User: My target is an mRNA-decapping enzyme-like protein from Umbelopsis, possibly just one domain of it. Where does my 68-residue minibinder sit?

Target: MDLKARKAANLSVLRRHDPSIIDLLDQSSHAVVYCFDQSKAGWAKKGIEGTVFLIKRNVPPHYGIYILNRLSIDNYRLLLTEDLVIELQDEYIIYQTPSDDICCLWLYEVDDRERICKEMIK

Starting binder: PSERREAFLMFMEILRIYFKNGGNFSDESAREEAIRLPEELIRRLEESGSSSSSIYQIAVAIYRRLQQ

Co-folded model of the target and the binder:
Amino acid sequence: MDLKARKAANLSVLRRHDPSIIDLLDQSSHAVVYCFDQSKAGWAKKGIEGTVFLIKRNVPPHYGIYILNRLSIDNYRLLLTEDLVIELQDEYIIYQTPSDDICCLWLYEVDDRERICKEMIK
Amino acid sequence: PSERREAFLMFMEILRIYFKNGGNFSDESAREEAIRLPEELIRRLEESGSSSSSIYQIAVAIYRRLQQ
Repeated sequence: MDLKARKAANLSVLRRHDPSIIDLLDQSSHAVVYCFDQSKAGWAKKGIEGTVFLIKRNVPPHYGIYILNRLSIDNYRLLLTEDLVIELQDEYIIYQTPSDDICCLWLYEVDDRERICKEMIK
Repeated sequence: PSERREAFLMFMEILRIYFKNGGNFSDESAREEAIRLPEELIRRLEESGSSSSSIYQIAVAIYRRLQQ
């Protein structure tokens, strides 16, 4: 399957979950989501890991990330709003969600970390 | 917005220091240096009325753990 056909298939799958998605702007092959667990004073896995896509939507918020979860049917969507604060620290893209959770995204591909983080900040 | 970003950046530095030593703070000098930013962030957030935020709650949890 060539890259254009793979993109079209992935876009079709993503649109079933969020019909406002009109394009896939970037991706990384494997991402893991962690959230900070106050009781342990440490990171805990959220049960989300898989291919992460930078998505474009035709309604605000126009940008987000979407993870097609390999662990369960529950995928992960993070809309990139003005209120979202994001920063890369070492191997982790750390962010504070609109619901005030502290989470991070770990990308398996080292070369993708800075690129994806810069796109998320924009 | 810049105040929120500044608090977030302080918080990230708190996390970096806290996790760098693998959680080993038996050295009193290292503990005293690690506790400075949590103290400052807690003070700032209390003064600004943001003491219900997750950043505040996590900073307090770290501060208390370093006091042990």

Model: It lies across the target's strands and nearby loops. Binder helix 1 covers target V85, E87, I94, F36 and W43, while helix 3 meets target Q38, D100 and I102. All structures and binding changes here are computed, not measured.

User: A colleague asks whether F8H+A61I binds better or worse than the start.

Model: Worse, by prediction. Binder F8 rests against target V85, I86, E87, I94, Y95 and Q96, while binder A61 grazes target Q38. The variant cannot be placed reliably. Polar histidine may suit that largely hydrophobic patch poorly, but either mutation could be responsible.

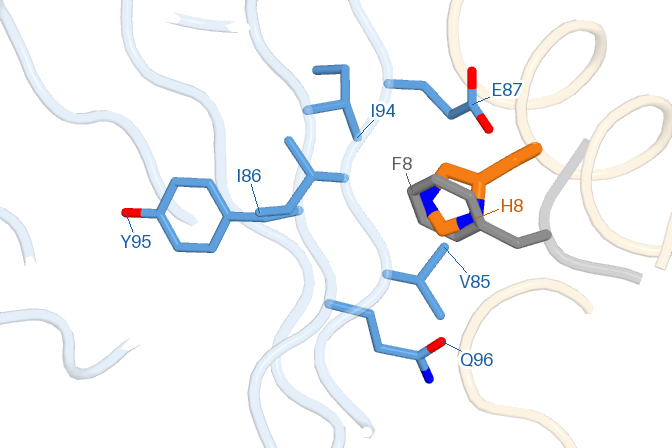
F8H near target V85, E87 and I94, with the old side chain gray, the new one orange and target residues blue. Throughout, dashed lines are the polar contacts of just the one model drawn; the text follows the consensus of the predictions, so the two can differ.

User: I'm curious how firmly R4N+F8Q holds the target.

Model: Less firmly, in the model, so the start remains the current lead. Binder R4 hydrogen-bonds to the target's D83 backbone. The new contacts are uncertain, but asparagine has less reach, and glutamine lacks F8's broad nonpolar face.

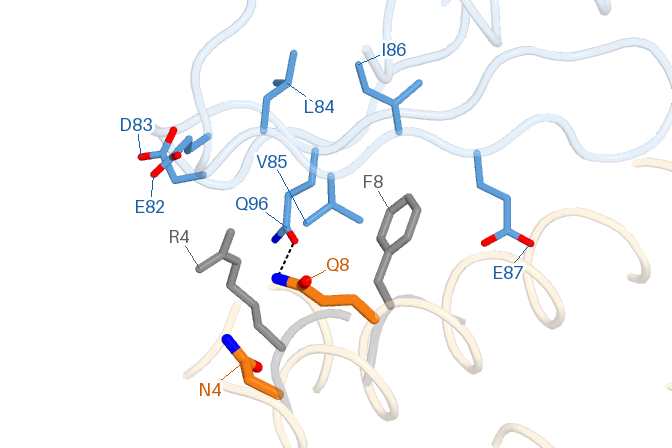
R4N+F8Q beside target D83, V85 and E87.

User: What's the likely effect of M12V+R16K?

Model: A large predicted gain, making this the current lead. Binder V12 keeps methionine's packing against target E87, Q89 and I94, though a backbone hydrogen bond to Q89 goes. Binder K16 settles against that glutamine, which arginine only brushes. Compact valine may fit more neatly, but neither mutation is tested alone.

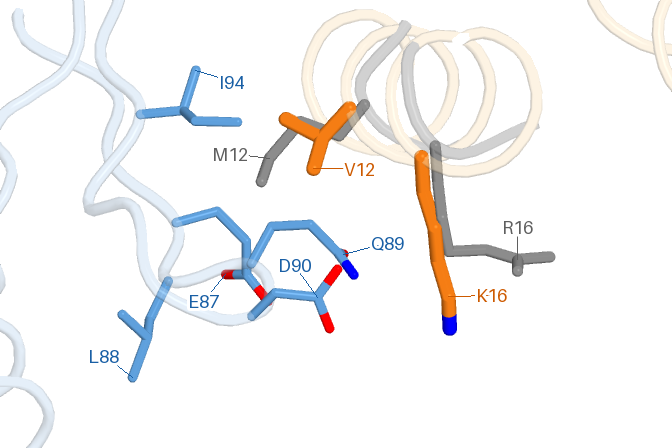
M12V+R16K with target E87, Q89 and I94.

User: Tighter or looser after E13T+I55N?

Model: Much looser, the prediction says. Binder E13 has no stable partner, whereas binder I55 leans on target Q96. No dependable placement emerges, so it is only an inference that polar asparagine disrupts packing there.

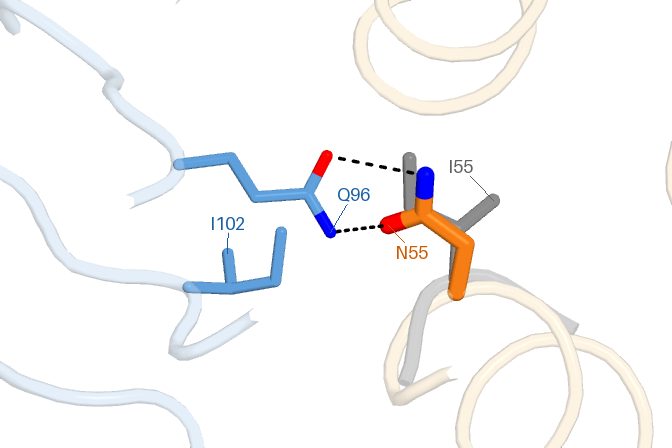
I55N near target Q96 and I102.

User: What happens to binding with R4K+S53I?

Model: It is predicted to fall sharply. Binder K4 keeps the bond to the target's D83 backbone but loses arginine's packing on target V85. In a binder loop, I53 gains a backbone hydrogen bond to target D100, which serine hardly reaches. These contacts don't explain so large a loss.

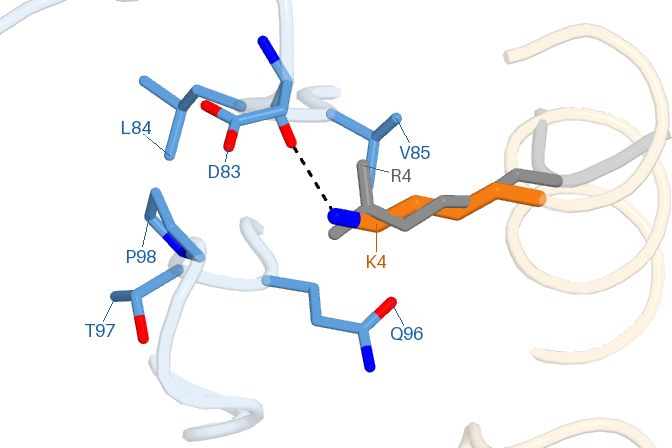
R4K beside target D83, V85 and Q96.

User: My colleague wonders how F11L+S53T compares with the current lead.

Model: It is predicted to bind more strongly, and both mutations carry forward. Binder L11 meets target I102 as phenylalanine does, and binder T53, like serine, only skims target D100. Elsewhere, binder Y18 gains a hydrogen bond to the target's A41 backbone, and binder F8 and I62 reach target I102 and F36 respectively, though some other packing goes. The smaller leucine may let the helices settle differently.

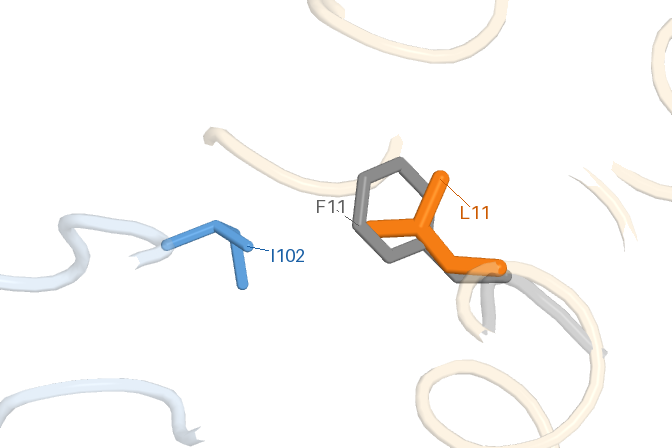
F11L next to target I102.

User: Does R4E+E13M leave the target held more or less firmly?

Model: About as firmly, by prediction, so the current lead stays. Binder E4 gives up arginine's hydrogen bonds to target D83 and Q96, and binder position 13 still has no steady partner. The salt bridge from binder R5 to target E87 also goes, suggesting these polar links are dispensable.

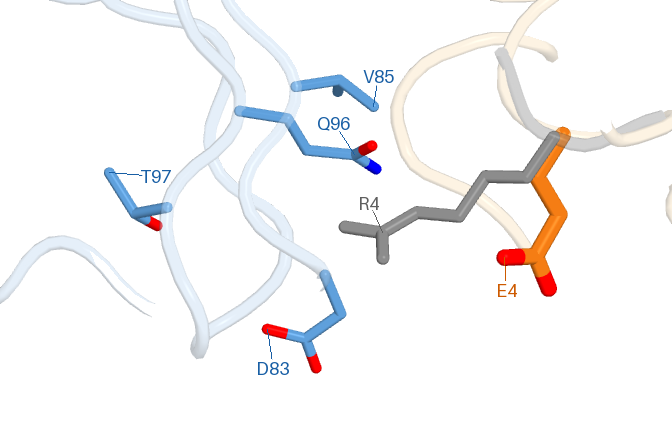
R4E with target D83 and Q96.

User: What effect should I expect from F19E+Q57N?

Model: A predicted loss of binding. Binder F19 covers target F36, G42 and W43, whereas glutamate hydrogen-bonds to target Y34 as the binder shifts. Binder N57 also loses glutamine's hydrogen bond to target Q38. A charge plausibly suits the aromatic patch poorly, though the shorter amide may contribute.

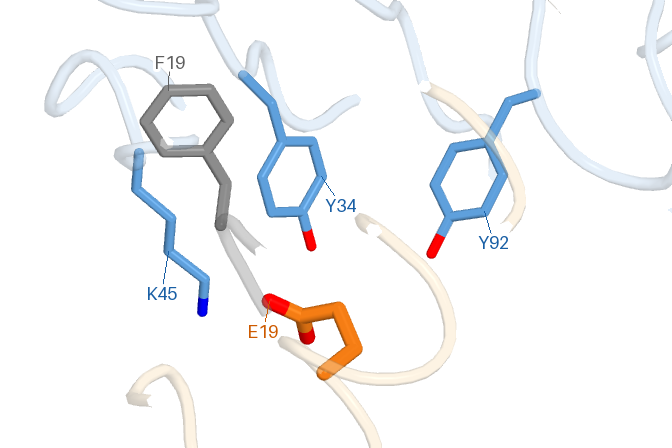
F19E near target Y34, K45 and Y92, with the old binder laid onto the new pose.

User: Is R4K+R5E tighter or looser?

Model: Tighter in the model, and it becomes the current lead. Binder K4 retains only the bond to the target's D83 backbone. Binder E5 trades the salt bridge with target E87 for packing against target V85. The contacts offer no clear reason for the gain. Since R4K also appears in round five's loss, its partner mutation or the surrounding design seems to matter.

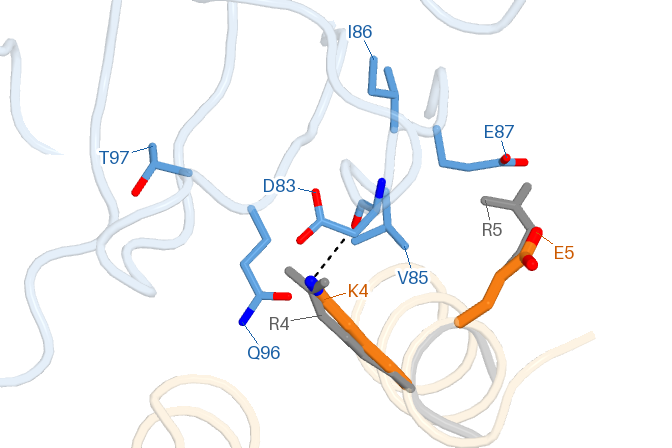
R4K+R5E beside target D83, V85 and E87.

User: Where does binding go with L15M+I55V?

Model: It is expected to stay put, and neither mutation is kept. Binder M15 preserves leucine's contacts with target F36 and W43 and adds target I94. Binder V55, like isoleucine, just grazes target Q96 and I102. Both remain hydrophobic, which may explain the tolerance.

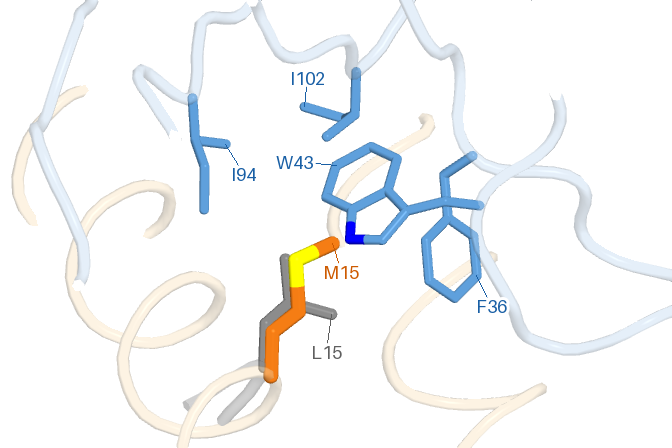
L15M among target F36, W43 and I94.

User: My colleague asks whether E13R+Q57K binds differently from the current lead.

Model: Predicted binding is comparable, so the current lead stands. Binder position 13 again makes no lasting contact. Binder K57 lies against target Q38 instead of hydrogen-bonding to it, suggesting that bond is not essential.

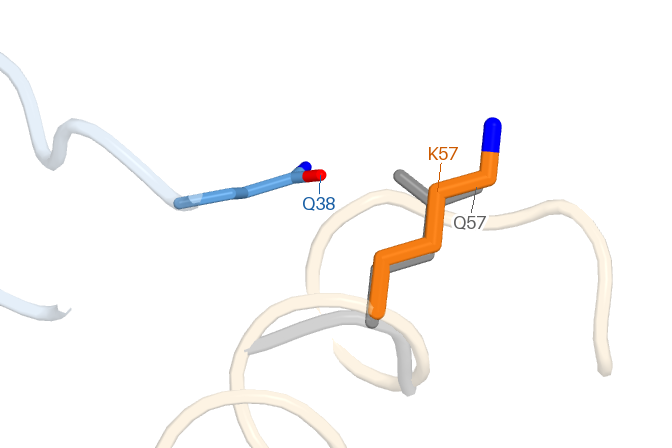
Q57K next to target Q38.

User: I'm curious about the hold on the target after L15I+Y18E.

Model: It is predicted to be far less firm. In the current lead, binder L15 contacts target F36 and W43, and binder Y18 rests on target A41 and bonds to its backbone. The variant has no trustworthy placement. Isoleucine's branching near the backbone may fit badly, or glutamate may fail to replace the tyrosine ring.

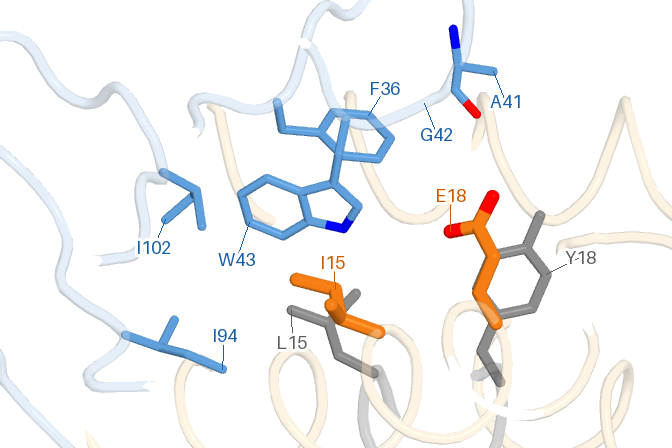
L15I+Y18E with target F36, A41 and W43.

User: What is F8L+L9H likely to do?

Model: Cause a large loss in predicted binding. Binder L8 keeps target V85 and I86 but loses the ring's contacts with target E87, I94 and Y95. Binder H9 stays against target E87 and adds a hydrogen bond, while binder Y18 loses its bond to target A41. Leucine probably cannot span the patch, though histidine may share the blame.

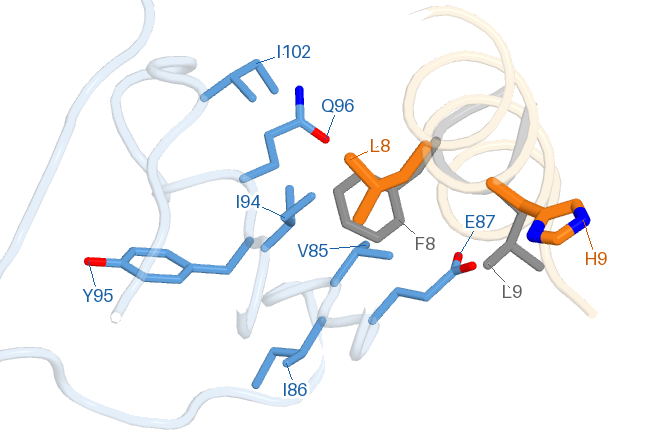
F8L+L9H near target V85, I86, E87 and I94.

User: Tighter or looser with E5L+L15F?

Model: Neither, by prediction, so the current lead is unchanged. Binder L5 touches target V85 as glutamate does. Binder F15 keeps target F36 and W43 and extends to target I94 and I102. There seems to be room for a ring, but extra contacts need not bring a gain.

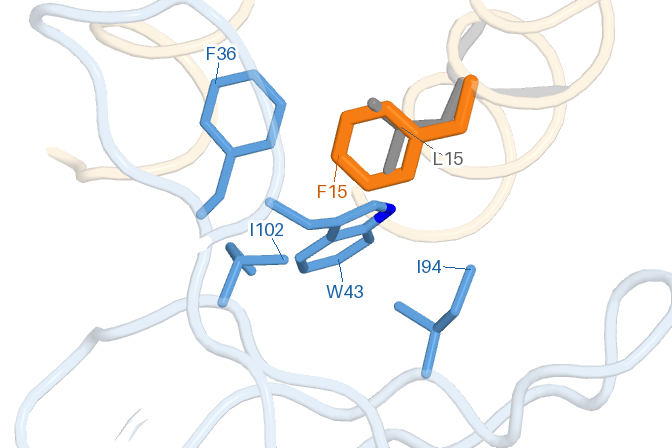
L15F among target F36, W43, I94 and I102.

User: What happens in the F8I+I58V variant?

Model: Computed binding drops steeply. Binder I8 reaches only target V85 and Q96. Binder V58 holds target F36 and I102 but loses target Q38. Both side chains shrink, and the result again fits a need for phenylalanine's broad ring without isolating it.

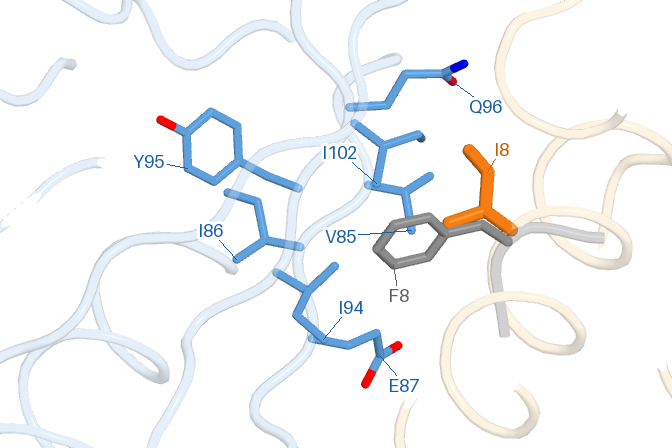
F8I beside target V85, I94 and Q96.

User: What should I tell my colleague about L9H+L15Q?

Model: It is predicted to bind far more poorly than the current lead. Binder H9 again adds a hydrogen bond to target E87, while binder Q15 keeps target F36 but loses target W43. A polar amide probably suits those rings badly, although L9H appears in two large losses and could matter itself.

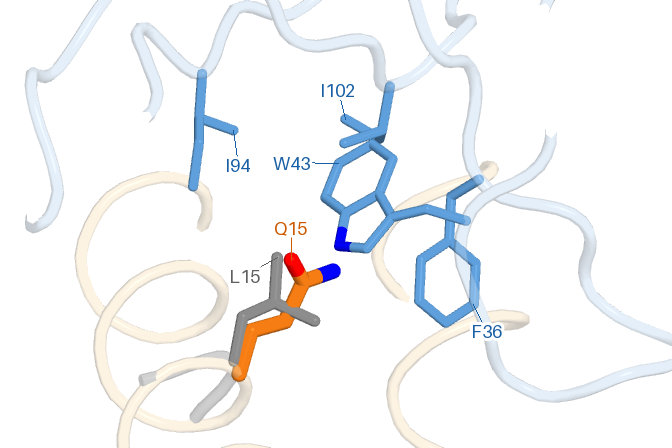
L15Q near target F36 and W43.

User: Which design comes out best overall?

Model: The one from round nine, carrying R4K+R5E+F11L+M12V+R16K+S53T. It is predicted to bind far better than the start, with a confidently modelled interface.

Final binder: PSEKEEAFLMLVEILKIYFKNGGNFSDESAREEAIRLPEELIRRLEESGSSSTSIYQIAVAIYRRLQQ

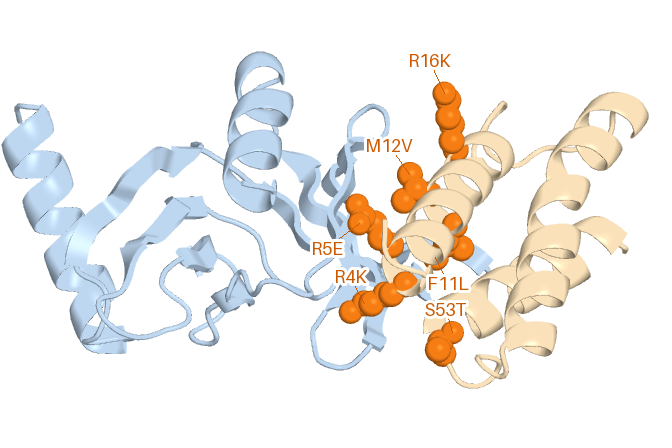
The whole final complex, with the target pale blue, the binder pale orange and side chains that differ from the start as orange spheres.

User: What does this target want from a binder?

Model: The predictions favor a hydrophobic face on helix 1, though paired mutations make each preference an inference. Binder F8 spreads a ring across the target's V85 and I94 strands, with binder L9 and a compact V12 beside target E87, and binder L11 on target I102. Target F36 and W43 favor nonpolar partners: phenylalanine at binder position 19, and leucine, methionine or phenylalanine at 15.

Around that face, binder Y18 bonds to the target's A41 backbone and binder K16 rests on target Q89. On helix 3, binder I58 and I62 cover target F36, while binder S54 hydrogen-bonds to target D100. Binder positions 4, 5 and 13 accept varied chemistry.

The predictions argue against smaller or polar residues at binder position 8, glutamine or isoleucine at 15, glutamate at 18 or 19, histidine at 9, isoleucine at 53 and asparagine at 55. Overall, they favor keeping the hydrophobic patches covered over adding hydrogen bonds.